# Fitting a minibinder to a CdiI immunity protein

How do you cover a greasy patch that has charges around its edge? The target, a CdiI immunity protein domain-containing protein from Streptomyces, presents aromatic and aliphatic side chains on its helices, bordered by acidic and basic ones. The binder, an 86-residue miniprotein, meets this surface with two helices. Nothing here is measured: every structure and every effect on binding is a computed prediction.

Target sequence: MTVSPATRQLCDATFPDNDAASALSLLVFYTGAECERVHQAAVRLSGGRLGKLRMWLDEAKRNPETVLWFGESPSDVSPDAHAFGVEFINSFLDKHLDTPAEPMSE

Starting binder: QLAAAELALSEEELFEELFEIMRDYRELGKQFKKNRERRAAAAGEKDEEATEKEARRLENKGAKILKRMVDLRARGDANREARKAQ

Computed backbone of the complex, before any changes:
């Protein structure tokens, strides 16, 4: 039930100021397959947003291999196809989670 | 009032479909790589023909996945516009 020092360092580098502690709290509850790899992949995919981290960790409970595939740079795919997939998922999440990704302009 | 509850359920369905599409996207990417490796190792005209036929099949699968992505984005946009109207 611990988060590795490497993952803690990645959280500190990825999340703004006070969000890193919340990220660690979310990571502690993922105890499934490939825990350390999943933790790091989900943090990378989150782009520093706790809502995205939660979504990727929820997906990892169902499909850890998908989170690893997108969050790591696997040799089994072209870099362009991988990047397109990552961008599609994350742009969809950024747009449709309750926290807007872009500035509100009224 | 019911619109807010209906939108919340619809969002869960959108996210479920999102990750199902992306699982299929991952699998397609693996199949493309496997076919490229077969083509690089091809030993004759029949092997080249088979890998070209497989590439066309995988391209058709890709087109269907892209349609699902476009459709999902449109449904997400409609759901978001409906939420703004509350």
């Amino acid at each position: 039930m611990t988060v590795s020092p490497a993952t803690r360092q990645l959280c500190d580098a990825t999340f703004p100021d006070n969000d890193a502690a919340s990220a660690l709290s979310l990571l502690v509850f993922y105890t499934g397959a490939e825990c350390e790899r999943v933790h790091q992949a989900a943090v990378r995919l989150s782009g520093g947003r706790l809502g995205k981290l939660r979504m990727w960790l929820d997906e990892a409970k169902r499909n850890p291999e998908t989170v690893l595939w997108f969050g790591e740079s696997p040799s089994d795919v072209s870099p362009d196809a991988h990047a397109f997939g990552v961008e599609f998922i994350n742009s969809f999440l950024d747009k449709h989670l309750d926290t807007p990704a872009e500035p509100m302009s009224e | 009032q019911l619109a807010a509850a209906e939108l919340a359920l619809s969002e869960e369905e959108l996210f479920e479909e999102l990750f199902e599409i992306m699982r299929d996207y991952r699998e397609l990417g693996k199949q493309f790589k496997k076919n490229r490796e077969r083509r690089a190792a091809a030993a004759g005209e029949k092997d080249e023909e088979a890998t070209e036929k497989e590439a066309r099949r995988l391209e058709n699968k890709g087109a269907k996945i892209l349609k699902r992505m476009v459709d999902l984005r449109a449904r997400g946009d409609a759901n978001r516009e409906a939420r703004k109207a509350q």

All mutations are in the binder. Each variant is made from, and compared with, the reference: the best design up to that point.

## Variant 1

Q: How does Met69→Leu + Arg73→Ser bind compared with the reference?

A: About equally, by prediction, so the starting design stays. On helix 2, leucine keeps methionine's contacts with target Phe84 and Phe88. Serine gives up arginine's contact with Phe88 and only grazes target Phe92, while binder Phe19 reaches target Ile89.

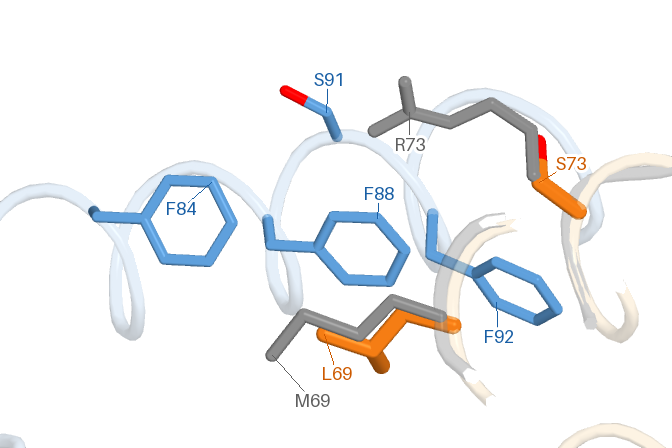
Met69→Leu + Arg73→Ser with target Phe84, Phe88 and Phe92, showing old side chains in gray, new ones in orange and target residues in blue. Dashes in these pictures mark polar contacts in a single prediction; only those that persist from model to model count as bonds in the text.

## Variant 2

Q: Is Met22→Phe worth making?

A: Probably not; predicted binding falls sharply. Both side chains lie between target Phe70, Gly85, Phe88 and Ile89, so the contacts alone do not explain it. This helix 1 position may need methionine's slender, flexible shape.

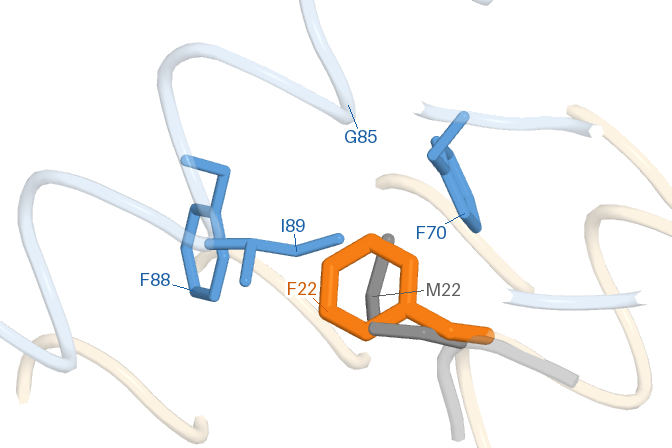
Met22→Phe with target Phe70, Gly85, Phe88 and Ile89.

## Variant 3

Q: Does Arg26→Lys + Leu66→Met improve or worsen binding?

A: It improves predicted binding and becomes the reference. Lys26 retains arginine's contacts with target Glu65, Thr66 and Trp69, adding a salt bridge to Glu65 and a hydrogen bond to Thr66. Binder Lys30 also pairs with Glu65, although binder Glu27 now sits near that like charge. Met66 rests against target Phe84, as leucine did. The polar pairing may help, but neither mutation is tested alone.

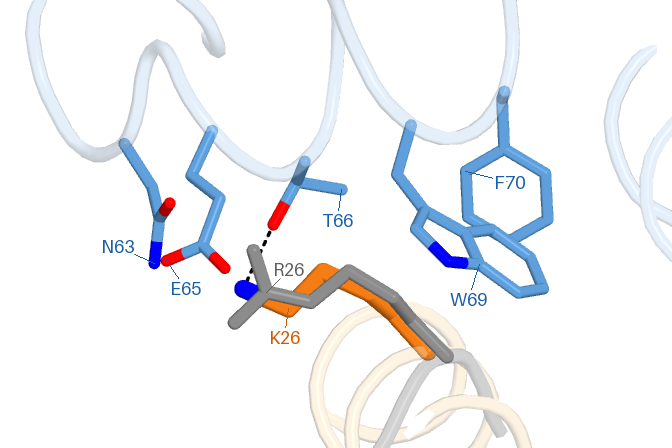
Arg26→Lys with target Glu65, Thr66 and Trp69.

## Variant 4

Q: How does Met22→Leu + Met69→Leu compare with the reference?

A: It is predicted to bind far more weakly. Leu22 touches target Phe70 and Ile89, as methionine does in this reference, while Leu69 keeps target Phe88 but loses Phe84. Binder Leu18, Tyr25 and Lys26 also lose contacts. Since variant 1 tolerates Leu69, suspicion falls on the branched side chain at 22.

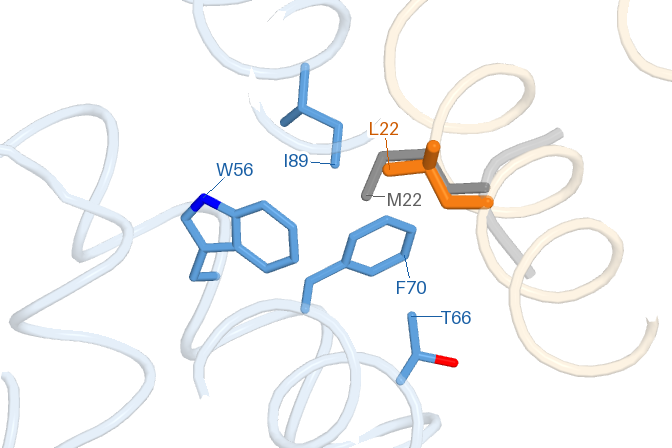
Met22→Leu with target Trp56, Thr66, Phe70 and Ile89.

## Variant 5

Q: Is Glu27→Pro + Lys84→His worthwhile?

A: Probably not; binding is expected to fall. Glu27's unfavorable approach to target Glu65 disappears, as does Lys84's faint contact with target Glu102. Binder Lys30 gains a salt bridge to target Asp76, but binder Lys26 loses its bridge to Glu65 and its packing there and at target Thr66. Proline, lacking a backbone NH, may distort helix 1.

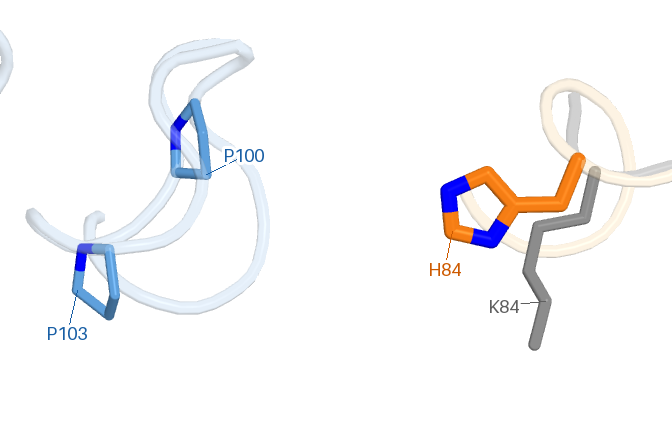
Lys84→His with target Pro100 and Pro103.

## Variant 6

Q: Does Lys30→Glu help or hurt binding?

A: Neither; the prediction looks neutral, and Lys30 stays. This helix 1 position trades its salt bridge with target Glu65 for packing and a hydrogen bond with target Trp69, while binder Lys26 loses its hydrogen bond to target Thr66. Gains and losses may cancel.

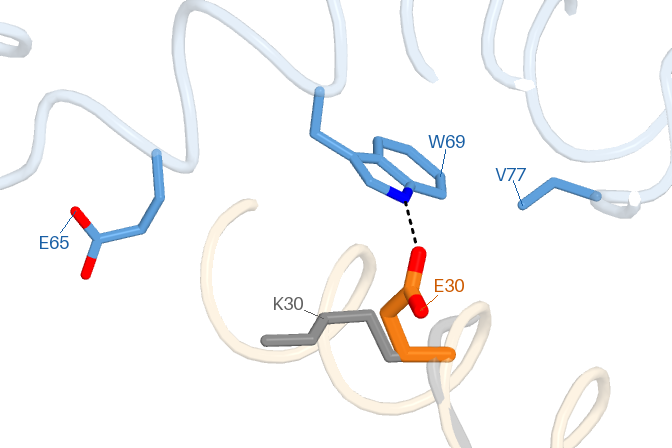
Lys30→Glu with target Glu65, Trp69 and Val77.

## Variant 7

Q: How does Met69→Phe bind relative to the reference?

A: Much more weakly, in the model. The ring meets target Phe84 and Phe88 just as methionine does, leaving no obvious explanation in the contacts. A rigid aromatic may simply be too bulky here.

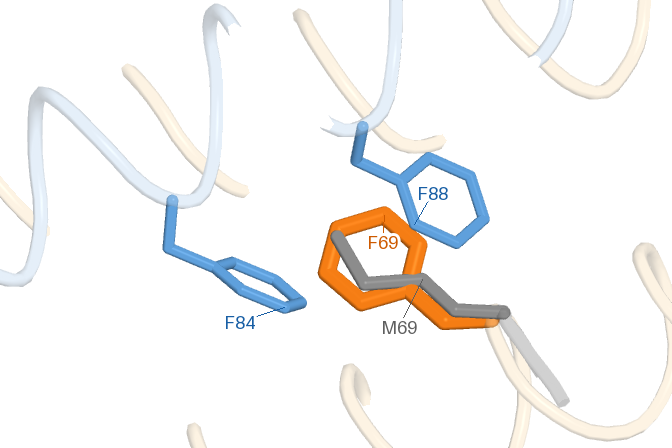
Met69→Phe with target Phe84 and Phe88.

## Variant 8

Q: Is Glu27→Gln + Lys84→Leu worth making?

A: Not for binding; little change is expected, and the reference stands. Gln27 removes the negative charge near target Glu65 without forming a lasting contact. Position 84 swaps a glancing touch on target Glu102 for one on Pro100. Both positions seem peripheral, which suggests that proline causes the loss in variant 5.

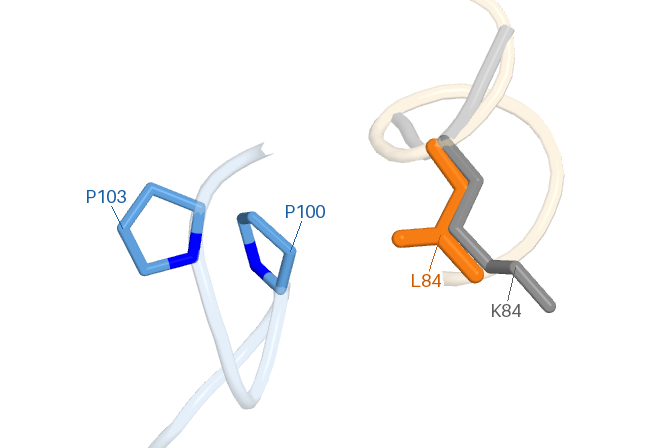
Lys84→Leu with target Pro100 and Pro103.

## Variant 9

Q: Does Met69→Leu alone improve or worsen binding?

A: Neither, by prediction, so methionine stays. Leucine, similarly sized and nonpolar, preserves the contacts with target Phe84 and Phe88. This points to Leu22, alone or in combination, as the trouble in variant 4.

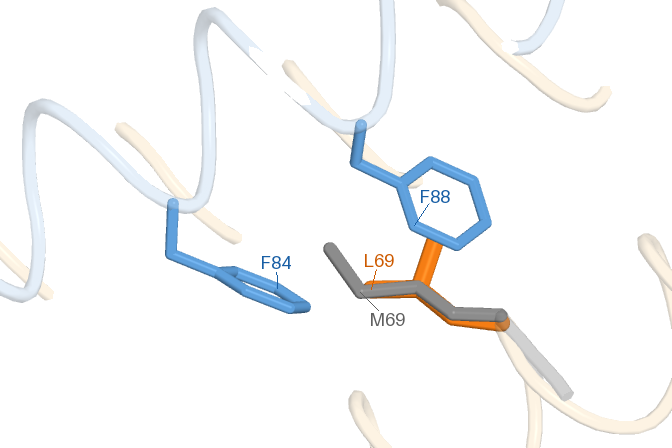
Met69→Leu with target Phe84 and Phe88.

## Variant 10

Q: How does Gly76→Tyr + Asp77→Thr compare with the reference?

A: Predicted binding is weaker. On helix 2, Gly76 only brushes target His96, whereas tyrosine leans on target Phe92. Thr77 forfeits aspartate's salt bridge to target Lys95. Binder Arg36 and Arg80 gain hydrogen bonds to the target backbone, but binder Phe15, Leu18 and Phe19 lose hydrophobic contacts. Either the added bulk or the missing charge could be responsible.

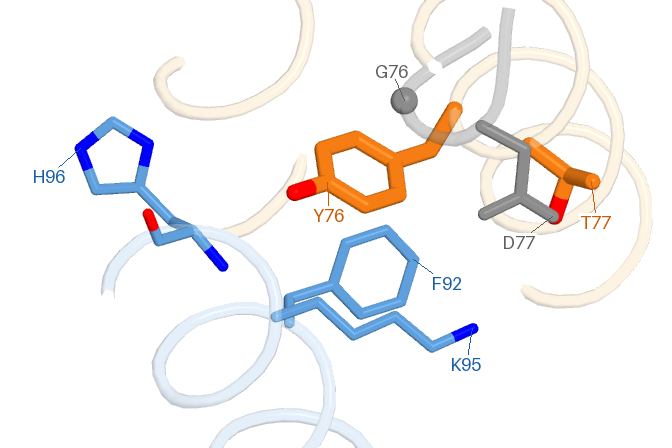
Gly76→Tyr + Asp77→Thr with target Phe92, Lys95 and His96.

## Variant 11

Q: Is Lys33→Ala + Leu72→Arg worthwhile?

A: Probably not; the model predicts a drop. Position 33 still touches target Asp76, and position 72 still touches target Phe92. However, binder Leu18 loses target Ile89 and Leu93, and binder Phe19 loses target Met55. Arginine's charge may unsettle this nonpolar region, though alanine also removes a positive charge beside Asp76.

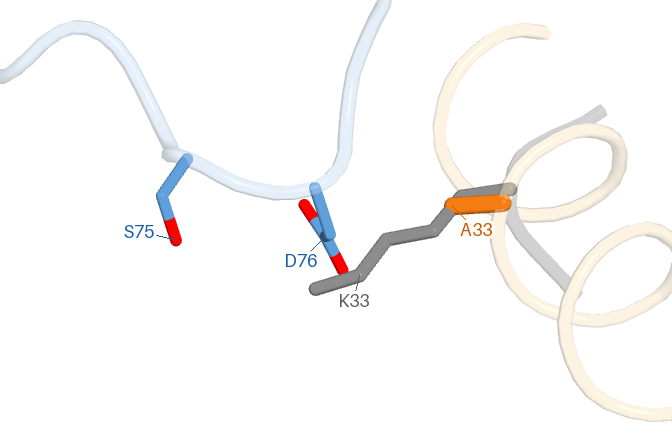
Lys33→Ala with target Ser75 and Asp76.

## Variant 12

Q: Does Gly29→Ser + Lys33→Tyr improve or worsen binding?

A: It improves computed binding, making this the new reference. Ser29 settles against target Trp69, which glycine only skims. Tyr33 extends lysine's contact with target Asp76 to Val77. Binder Lys26 trades packing against target Glu65 for Phe70, and binder Lys30 reaches Asp76. Fuller coverage of this edge may explain the gain, which belongs to the pair.

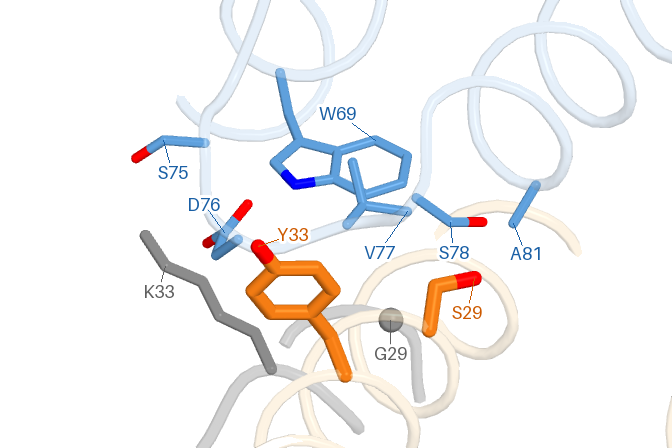
Gly29→Ser + Lys33→Tyr with target Trp69, Asp76 and Val77.

## Variant 13

Q: How does Glu11→Met bind compared with the reference?

A: More tightly, by prediction, and it is carried forward. Glutamate makes only marginal contact with target His96, while methionine lies against both His96 and Phe92. A flexible nonpolar chain plausibly suits these rings better than a carboxylate, extending the hydrophobic face of helix 1.

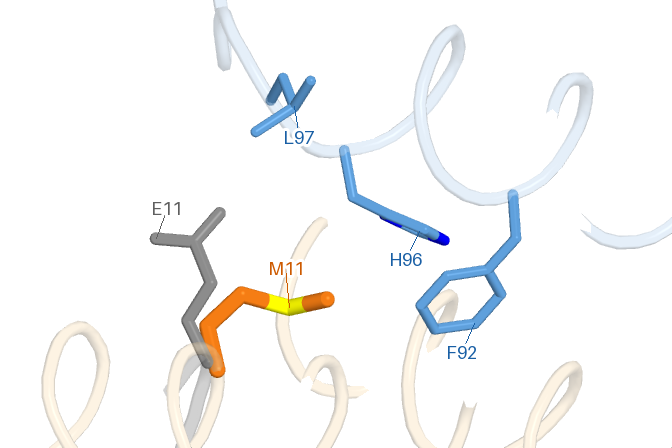
Glu11→Met with target Phe92, His96 and Leu97.

## Variant 14

Q: Is Met69→Asp worth making?

A: Probably not; binding is predicted to weaken. Aspartate keeps target Phe88 but loses Phe84, and binder Tyr25 loses its packing against target Ala81. A short, charged side chain likely makes a poor partner for these aromatic rings.

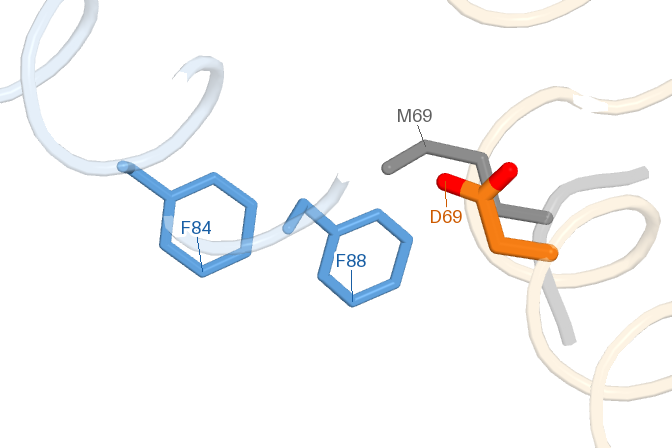
Met69→Asp with target Phe84 and Phe88.

## Variant 15

Q: Does Phe15→Leu + Leu18→Phe help or hurt binding?

A: It hurts, according to the model. On helix 1, Phe15 spans target Met55, Phe92, Leu93, His96 and Leu97, but leucine retains only Met55. Phe18 keeps leucine's partners, target Phe88, Ile89, Phe92 and Leu93. Binder Phe19 loses Ile89, while the backbone of binder Gly76 gains a hydrogen bond to His96. The lost reach at 15 is a likely cause, although it is not isolated.

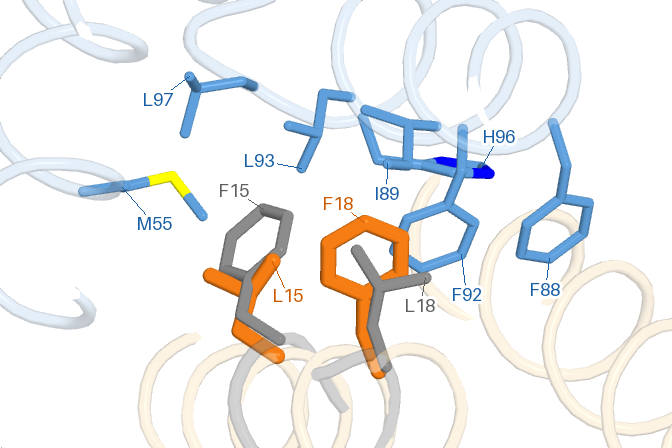
Phe15→Leu + Leu18→Phe with target Met55, Phe88, Ile89, Phe92, Leu93, His96 and Leu97.

## Variant 16

Q: How does Phe19→Met + Arg36→Glu compare with the reference?

A: It is predicted to bind about the same, so the reference holds. Met19 keeps target Trp56 and Glu59 but loses Met55 and Ile89, and binder Leu18 also loses Ile89. Glu36 drops arginine's fleeting contact with target Ser78. The contacts do not show why these losses cost so little.

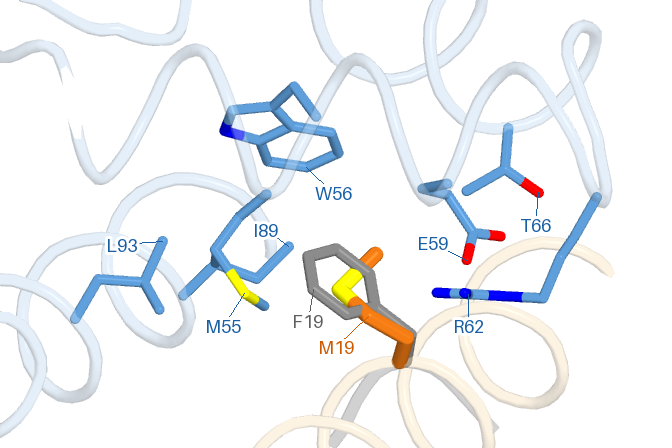
Phe19→Met with target Met55, Trp56, Glu59 and Ile89.

## What the target wants

The best design is variant 13, carrying Glu11→Met + Arg26→Lys + Gly29→Ser + Lys33→Tyr + Leu66→Met. It is predicted to bind far better than the starting design, with a confidently modelled interface.

Final binder: QLAAAELALSMEELFEELFEIMRDYKELSKQFYKNRERRAAAAGEKDEEATEKEARRLENKGAKIMKRMVDLRARGDANREARKAQ

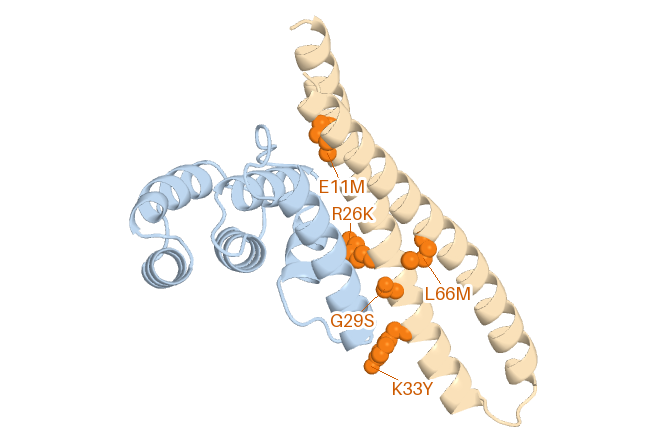
The final complex, with the target pale blue, the binder pale orange and side chains that differ from the start as orange spheres.

The predictions favor a nonpolar stripe along helix 1. Binder Met11, Phe15, Leu18 and Met22 cover the target from His96 and Phe92 across to Phe70, with binder Tyr25 against Phe84 and hydrogen-bonded to the target's Ala81 backbone. Position 19 appears to accept phenylalanine or methionine. From helix 2, Met66, Met69 and Leu72 meet target Phe84, Phe88 and Phe92, and leucine serves equally at 69.

At the edges, the favored design places Lys26 by target Thr66, Ser29 against target Trp69 and Tyr33 along target Asp76 and Val77. Binder Arg23 and Asp77 pair with target Glu59 and Lys95, respectively.

The predictions argue most strongly against replacing binder Met22 or putting phenylalanine at 69, and also against aspartate at 69. From paired mutations only, they caution against proline at 27, a smaller residue at 15, arginine at 72, and bulk at 76 with lost charge at 77. Hydrophobicity alone appears insufficient: side chains also need the size and shape to fit among the target's rings.